# An antibody Fv against an IDEAL domain protein

The surface this antibody covers on the IDEAL domain-containing protein of Halobacillus spans one face of a helix, the neighboring strands and their loops. It mixes aliphatic and aromatic side chains with polar and charged ones.

Target sequence: MQECLFVVKSFTYEKGSRECSCHQTIRFEKGDRLHIVQNPYAVANRGWYVLVRRNEEGAFPMSARFVQDLYDKRAVYTKMDVQLALNYYTYKINQALESKDEQSFRTHAGLHARFSGYLEDRLVKGV

Starting Fv: VH: QVQLVQSGAEVKKPGASVKVSCKAFGYTSLLASTHWVRQAPGQGLEWVGWILIFGGFTNYAQKFQGRVTMTRDTSISTAYMELSRLRSDDTAVYYCARFTVSQPALHIWGQGTMVTVSS VL: DIQMTQSPSSVSASVGDRVTIACRASESVSSFLNWYQQRPGKAPQLLIYAASNLYSGVPSRFSGSGSGTDFTLTINSLQPEDFATYYCQQRFSQPWTFGGGTKLEIK

A model of the two together, with the target as the first chain:
């Protein structure tokens, strides 16, 4: 199974030219999975693209620069990024418990729960 | 700024295999790929193939298909190229180089690894 | 595979000269053509990407032009440090292929 990106901030992508009847706006919501399904490829006079899939839907081309920008903005995380975040939140939770810091505990426990949720199978996939 | 450091020179006999490493230091973009390019003594550059770091997708030049395997270990930021069933005409310097979609060319190169195949 | 043919294979020139190196692809590569410089004993270095874009830190005496099948690297006012071998490389389709190289010798 190929690696995927986890959507942690919602975004939209404009698929196709605005002049084309095939034009679509695709919305990714928090908890969606963005799969990269093929190597990047070049398109003359347009730049680099990757074939992607939202969850278990059909594949479509997405600008590779757009994907990189999402990652740089922290709108998508790799599985390793999510795991590293969970490790950090666990550390902060333990530190908050030792120091009896209720605010820090609530903050980091909330983040831990949210990020754990990203790794779980989604109940609304329709399969 | 990214720097690529390769493993040291290798001397091999015909029929053996060699595995060259390429460790990246510094920031690496999500869609970075590592390309492998070789240069026989006194000859030009020959592309061997590439590996996309995220996902591990590979593509090999047909000439090397079946003899080359490219892998990576993201936890130590290292890419590998293994070439099997070596023959004397595989003697070359093997370079790793980085490609990114924001700079669509091989803009960062390792120092090269000399692989000598002789009886 | 797309074959890349460079000419000349070598050139001898003096400091201050203008040098032109040609690269021809066996089929169109659009503008997906890069130029590299390789000094003796060193790894190649990127000079120009996408046919005509100067890579960061490359002196302005280097320029590239062309599209499709015919490409040119020009060095204006040749300097002693330009002694090297120059390679074109297409990245339009895999396998990515390099030209045979042009060795520039300074008189």
């Amino acid at each position: 199974m190929q690696e995927c990106l986890f959507v942690v901030k919602s975004f939209t992508y404009e698929k196709g030219s605005r002049e084309c009847s095939c034009h679509q706006t695709i919305r990714f919501e928090k908890g969606d999975r963005l799969h990269i399904v093929q190597n990047p490829y070049a398109v003359a006079n347009r730049g680099w693209y990757v074939l992607v899939r939202r969850n278990e839907e059909g594949a479509f081309p997405m600008s590779a620069r757009f994907v990189q920008d999402l990652y740089d903005k922290r709108a998508v995380y790799t599985k390793m990024d999510v795991q590293l975040a969970l490790n950090y939140y666990t550390y902060k939770i333990n530190q908050a418990l030792e120091s009896k810091d209720e605010q820090s505990f609530r903050t980091h426990a909330g983040l831990h729960a949210r990020f754990s949720g990203y790794l779980e199978d989604r109940l609304v996939k329709g399969v | 700024q990214v720097q690529l450091v390769q493993s040291g020179a290798e001397v091999k006999k015909p029929g053996a295999s060699v595995k060259v490493s390429c460790k990246a230091f510094g920031y690496t973009s999500l869609l970075a790929s590592t390309h492998w390019v070789r240069q026989a003594p006194g000859q030009g550059l020959e592309w061997v193939g590439w590996i996309l770091i995220f996902g591990g997708f590979t593509n090999y030049a047909q000439k090397f298909q079946g003899r080359v395997t490219m892998t990576r270990d993201t936890s130590i930021s290292t890419a590998y190229m293994e070439l099997s069933r070596l023959r004397s005409d595989d003697t070359a310097v093997y370079y790793c180089a980085r490609f990114t979609v924001s700079q669509p060319a091989l803009h960062i190169w390792g120092q090269g690894t000399m692989v000598t195949v002789s009886s | 595979d797309i074959q890349m043919t460079q000419s000349p294979s070598s050139v001898s020139a003096s400091v201050g000269d203008r040098v032109t190196i040609a690269c021809r692809a066996s089929e169109s590569v659009s503008s997906f053509l890069n130029w590299y410089q390789q000094r003796p004993g060193k790894a190649p270095q990127l000079l120009i990407y996408a046919a005509s874009n100067l890579y960061s830190g490359v002196p302005s005496r280097f320029s590239g032009s062309g599209s499709g099948t015919d490409f040119t690297l020009t060095i204006n006012s040749l300097q002693p440090e330009d002694f090297a071998t120059y390679y074109c490389q297409q990245r339009f389709s895999q396998p990515w292929t390099f030209g045979g190289g042009t060795k520039l010798e300074i008189k």

All structures and outcomes here are computed, so experiments might show something different. Numbering is sequential along each chain. Antibody residues are labeled heavy or light, and unlabeled residues belong to the target. Each variant is built on and compared with the current lead, initially the starting Fv.

## Heavy CDR-H1 and CDR-H2

Heavy L31N/F54R/F57L: a far worse binder, by prediction. In the lead, heavy L31 rests on A64 and V67 of the helix, heavy F54 covers E3, C4, L5, I36 and T78, and heavy F57 lies along V37 to N39. The variant cannot be placed reliably, but putting polar groups against nonpolar surface is a plausible cost.

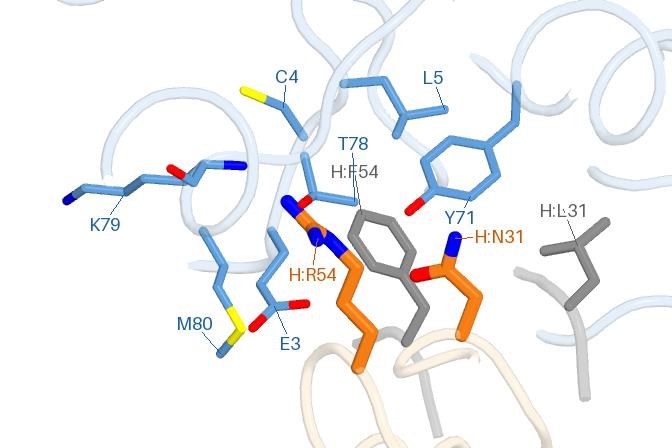
Heavy L31N/F54R overlaid on the lead's pose near E3, L5 and Y71, with old side chains gray, new ones orange and target residues blue. Throughout, dashed lines are the polar contacts of just the one model drawn; some don't hold up in repeat predictions, and the text doesn't count them.

With heavy L30W/T58K present, the antibody's hold is expected to loosen greatly. Heavy L30 sits against L5 and Y71 and hydrogen-bonds to Q68 through its backbone, while heavy T58 only grazes N39. Tryptophan may be too bulky here, though there is no dependable pose to confirm it.

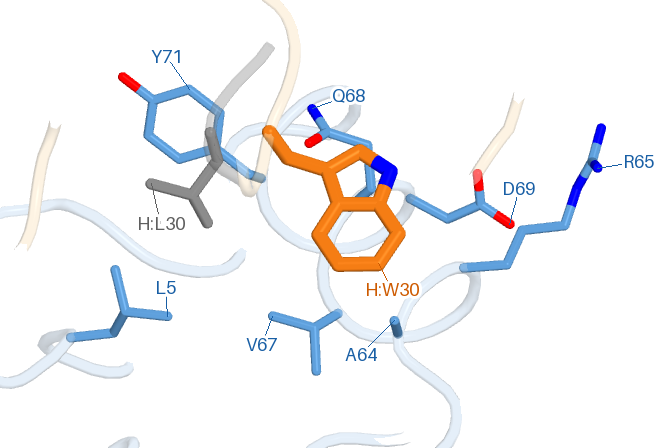
Heavy L30W overlaid on the lead's pose near L5, Q68 and Y71.

The short version for heavy S29Y/G55Q/F57H: worse predicted binding. Heavy S29 hardly reaches Q68, and the backbone of heavy G55 hydrogen-bonds to E3. The new contacts are uncertain. Losing glycine's flexibility or making the ring at heavy 57 more polar could each hurt.

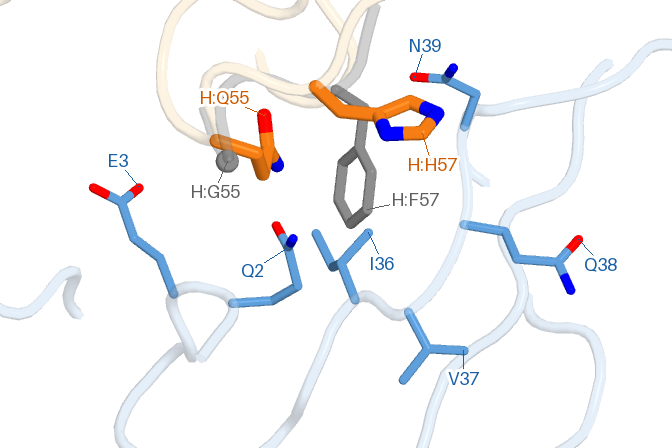
Heavy G55Q/F57H overlaid on the lead's pose near E3, I36 and V37.

If heavy S29Q/T58Y is introduced, the predicted verdict is impaired binding. The original residues merely brush Q68 and N39, respectively, and the variant has no trustworthy placement, so contacts do not explain this result.

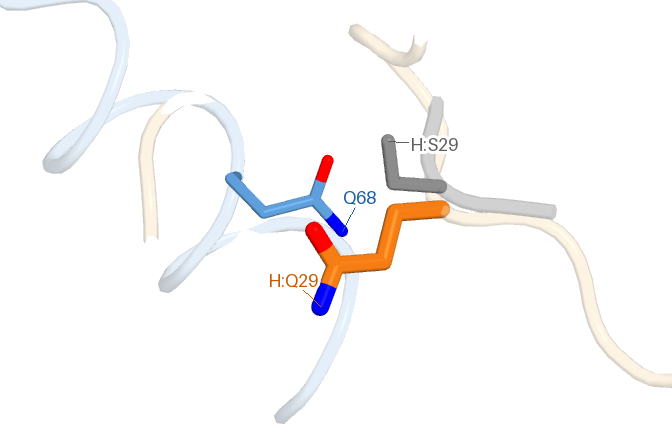
Heavy S29Q beside Q68.

## The helix and the surface around W48

Heavy S29K/V101S with light R91A: a far better binder in the model. Heavy K29 now lies against Q68. Heavy S101 keeps the valine's contact with W48 but gives up A64, and light 91 only skims A42 and W48 before and after. Nearby, light F32 trades A44 for G47, and light S30 picks up A44.

Removing a bulky arginine may let the light chain settle, but no substitution can be credited alone. This variant becomes the current lead.

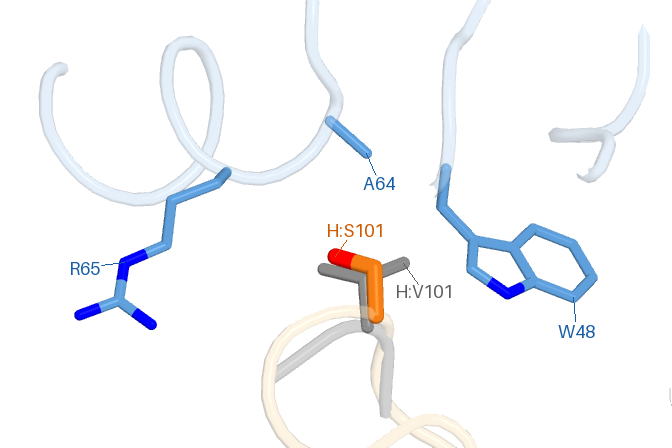
Heavy V101S with W48, A64 and R65.

With heavy L30F/T58S/P104L in place, the modelled grip loosens sharply. The lead uses heavy L30 against L5 and Y71 and heavy P104 against W48, while heavy T58 is peripheral. No clear pose emerges. One possibility is that proline holds CDR-H3 in a shape that suits W48.

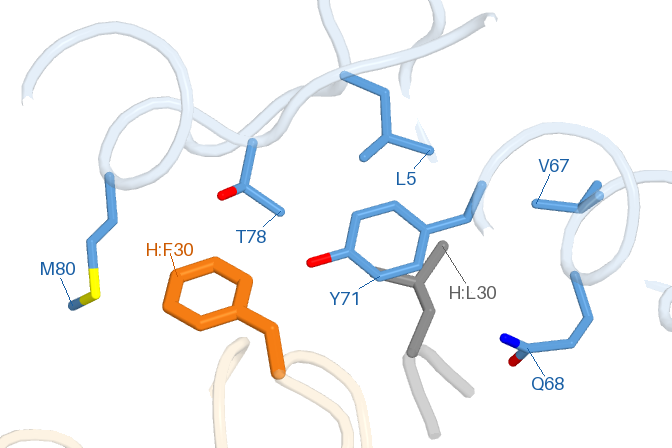
Heavy L30F overlaid on the lead's pose near L5, V67 and Y71.

## The stretch from I36 to P40

In short, heavy K29S/L52F is expected to leave binding about the same. Serine gives up most of the Q68 contact, while heavy F52 keeps P40 and adds I36, which heavy F57 loses. The effects may cancel, or both may be small. The lead keeps heavy K29 and heavy L52.

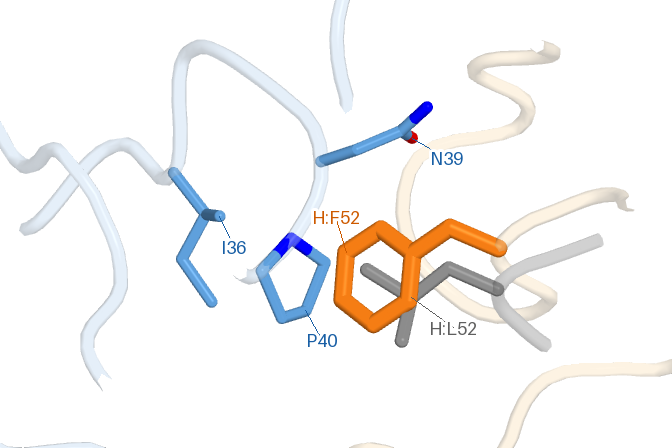
Heavy L52F with I36, N39 and P40.

For heavy F57Q with light F32M, the computed verdict is severe impairment. Heavy F57 spreads over I36 to N39, whereas glutamine offers just a hydrogen bond to the I36 backbone. Light F32 covers A42, V43, G47 and W48, of which methionine retains only A42. Flexible chains seem to be poor replacements for these broad rings.

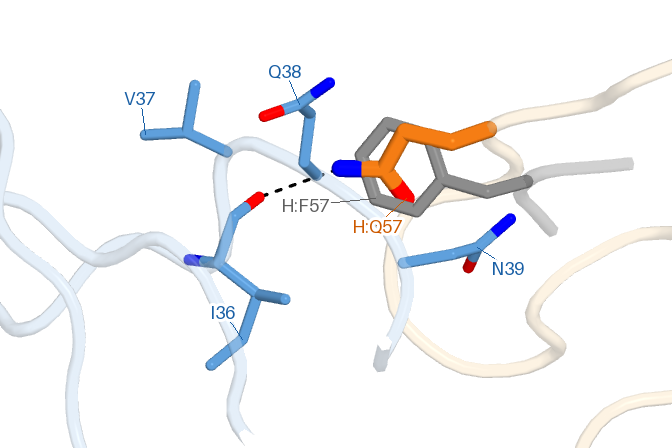
Heavy F57Q with I36, V37, Q38 and N39.

## CDR-H3 and CDR-L3 at W48

Heavy G55L/F99R/S102W: a much weaker predicted binder. In the lead, heavy G55 bonds to E3, heavy F99 leans on W48, and heavy S102 scarcely meets R65. The variant's placement is unresolved. Exchanging a ring for a positive charge beside W48 may be costly, as may the added bulk at the other sites.

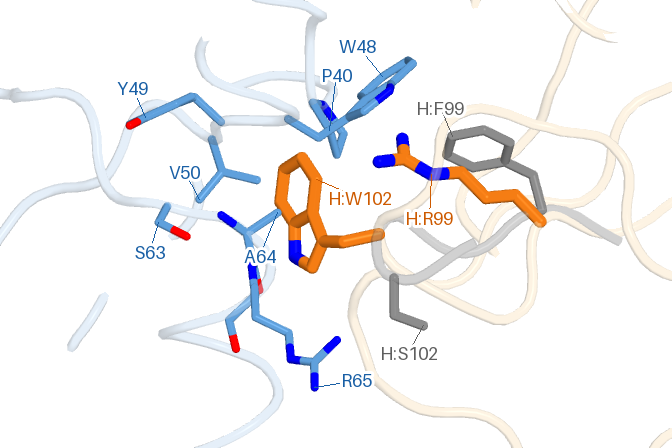
Heavy F99R/S102W overlaid on the lead's pose near P40, W48 and R65.

Provided heavy F99W and light A91D are present, the hold is predicted to tighten. The larger ring of heavy W99 reaches P40 as well as W48, and light D91 meets W48 more fully than alanine does. Elsewhere, heavy K29 gains a salt bridge to D72, heavy N59 hydrogen-bonds to N39, and heavy S101 moves from W48 to A64.

Bridging P40 and W48 with an indole plausibly helps, although its effect is not isolated. Both substitutions pass into the current lead.

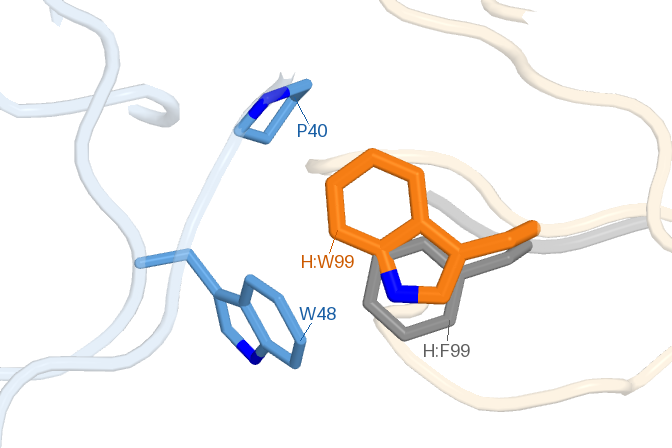
Heavy F99W with P40 and W48.

## CDR-H1 along the helix

The short version for heavy K29Q/L31I with light F32V: weaker predicted binding. Heavy Q29 still touches Q68 but loses the D72 salt bridge. Heavy I31 exchanges A64 for closer contact with Q68, and light V32 keeps only A42. Lost charge pairing and reduced coverage could both contribute.

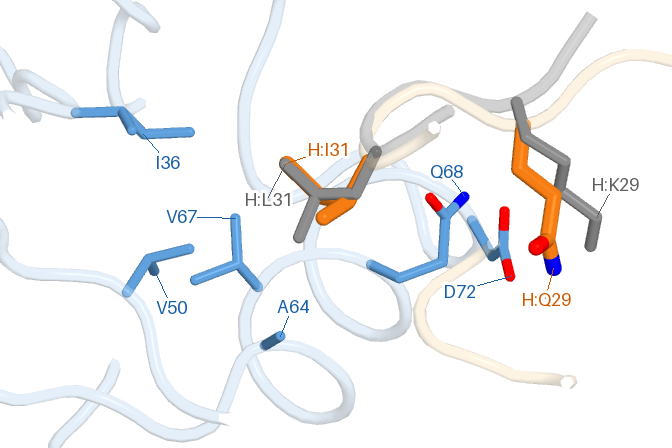
Heavy K29Q/L31I with A64, V67, Q68 and D72.

If heavy L30F/F54L is introduced, binding is expected to suffer. Heavy F30 adds contact with V67 and T78 but loses its backbone bond to Q68, while heavy L54 lets go of C4, L5 and T78. The salt bridges from heavy K29 to D72 and heavy R72 to E3 also disappear. New CDR-H3 hydrogen bonds to Q68 and R65 apparently do not compensate.

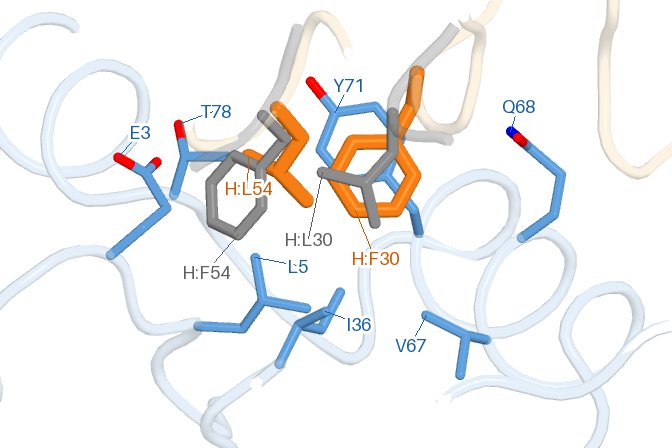
Heavy L30F/F54L with E3, L5, I36, Y71 and T78.

## The loops around N39 and A44

Heavy F57Y with light S30V/F92L: a far poorer binder, as modelled. Tyrosine keeps the ring's contacts and adds hydrogen bonds to Q2 and the I36 backbone. However, light V30 loses serine's bond to the N45 backbone, light L92 moves from A44 to A42, and heavy P104 and light F32 both leave W48. These losses may outweigh the new bonds.

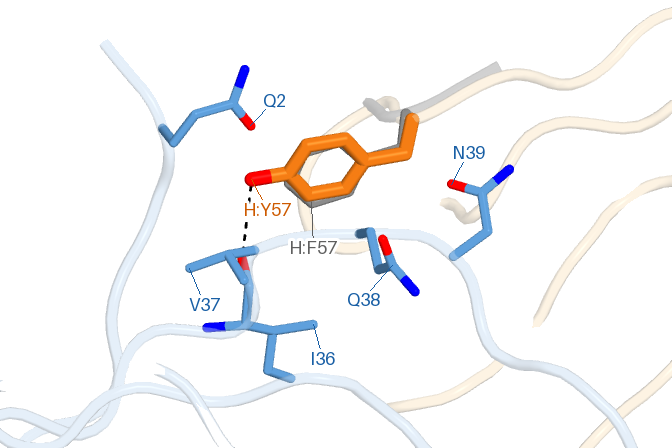
Heavy F57Y with Q2, I36, V37 and Q38.

With heavy W50L/F57Y/P104F, the computed hold loosens greatly, and the antibody shifts on the target. Heavy L50 makes no lasting contact where tryptophan covers N39 and P40. Heavy Y57 ends up grazing D72, and heavy F104 meets M80 instead of W48. After such a move, blame is hard to assign.

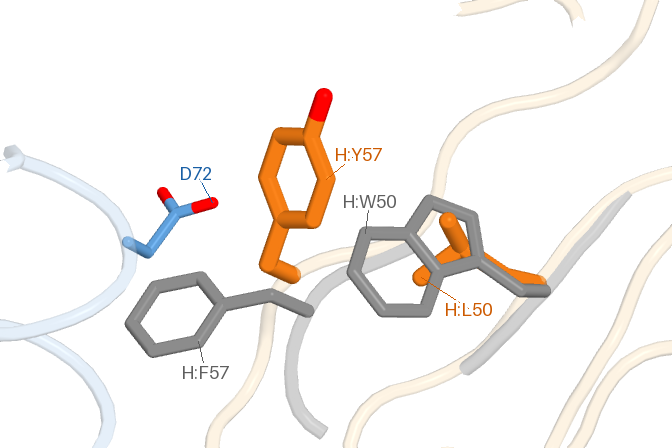
Heavy W50L/F57Y with D72, the lead overlaid on the variant's pose.

In brief, heavy W50L with light F32M is predicted to bind worse. Leucine loses P40 and hardly reaches N39, while methionine keeps A42 and W48 but drops V43 and G47. Heavy N59 and light S30 lose their hydrogen bonds, although the heavy T58 backbone gains one to N39. Again, aromatic coverage appears to matter.

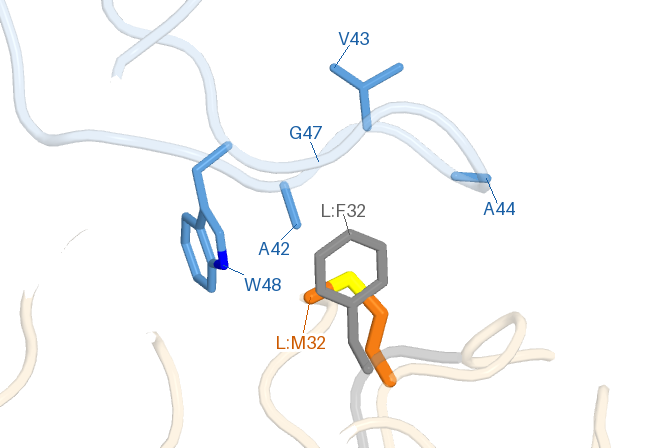
Light F32M with A42, V43, G47 and W48.

For heavy L31I/G55R with light S30L, the predicted verdict is impairment. Heavy I31 gives up A64, and light L30 loses the N45 bond. Heavy R55 lies against E3 and I36 and bonds to the I36 backbone, but E3 loses its bond to heavy 55 and its salt bridge with heavy R72. The new arginine may disturb that polar arrangement.

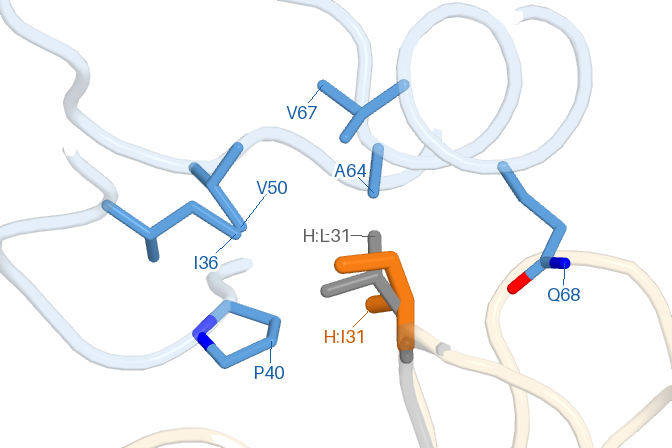
Heavy L31I with A64, V67 and Q68.

## The whole interface

The best design of the series carries heavy S29K/F99W/V101S and light R91D, and is predicted to bind far better than the start, with a confidently modelled interface.

Final Fv: VH: QVQLVQSGAEVKKPGASVKVSCKAFGYTKLLASTHWVRQAPGQGLEWVGWILIFGGFTNYAQKFQGRVTMTRDTSISTAYMELSRLRSDDTAVYYCARWTSSQPALHIWGQGTMVTVSS VL: DIQMTQSPSSVSASVGDRVTIACRASESVSSFLNWYQQRPGKAPQLLIYAASNLYSGVPSRFSGSGSGTDFTLTINSLQPEDFATYYCQQDFSQPWTFGGGTKLEIK

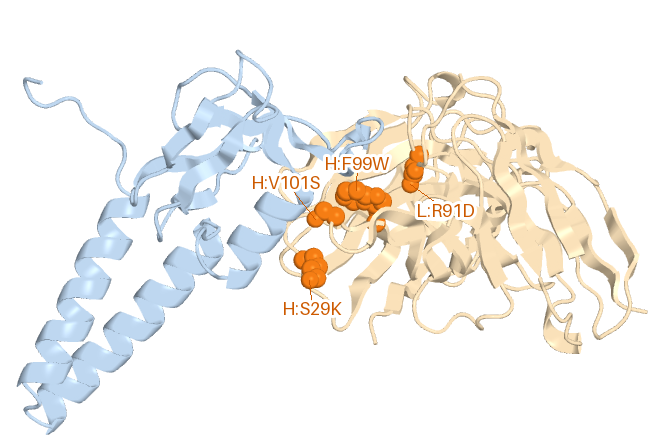
The final complex, with the target pale blue, the antibody pale orange and side chains that differ from the start as orange spheres.

The predictions favor broad aromatic coverage of the strands and loops: heavy F54 over L5 and I36, heavy F57 along I36 to Q38, heavy W50 on N39 and P40, heavy W99 across P40 and W48, and light F32 on A42, V43, G47 and W48. Heavy P104, light D91 and light W96 complete the setting for W48. Along the helix, they favor leucines at heavy 30 and 31, a lysine at heavy 29 within reach of D72, and a small serine at heavy 101. Heavy G55 and heavy R72 supply polar links to E3, as heavy N59 does to N39 and light S30 to N45.

Because the substitutions come in groups, these preferences remain inferences. The predictions argue against replacing the interface rings with smaller or charged side chains, enlarging heavy 30 or heavy 55, and removing the proline at heavy 104 or the hydroxyl at light 30, even when new contacts appear in exchange.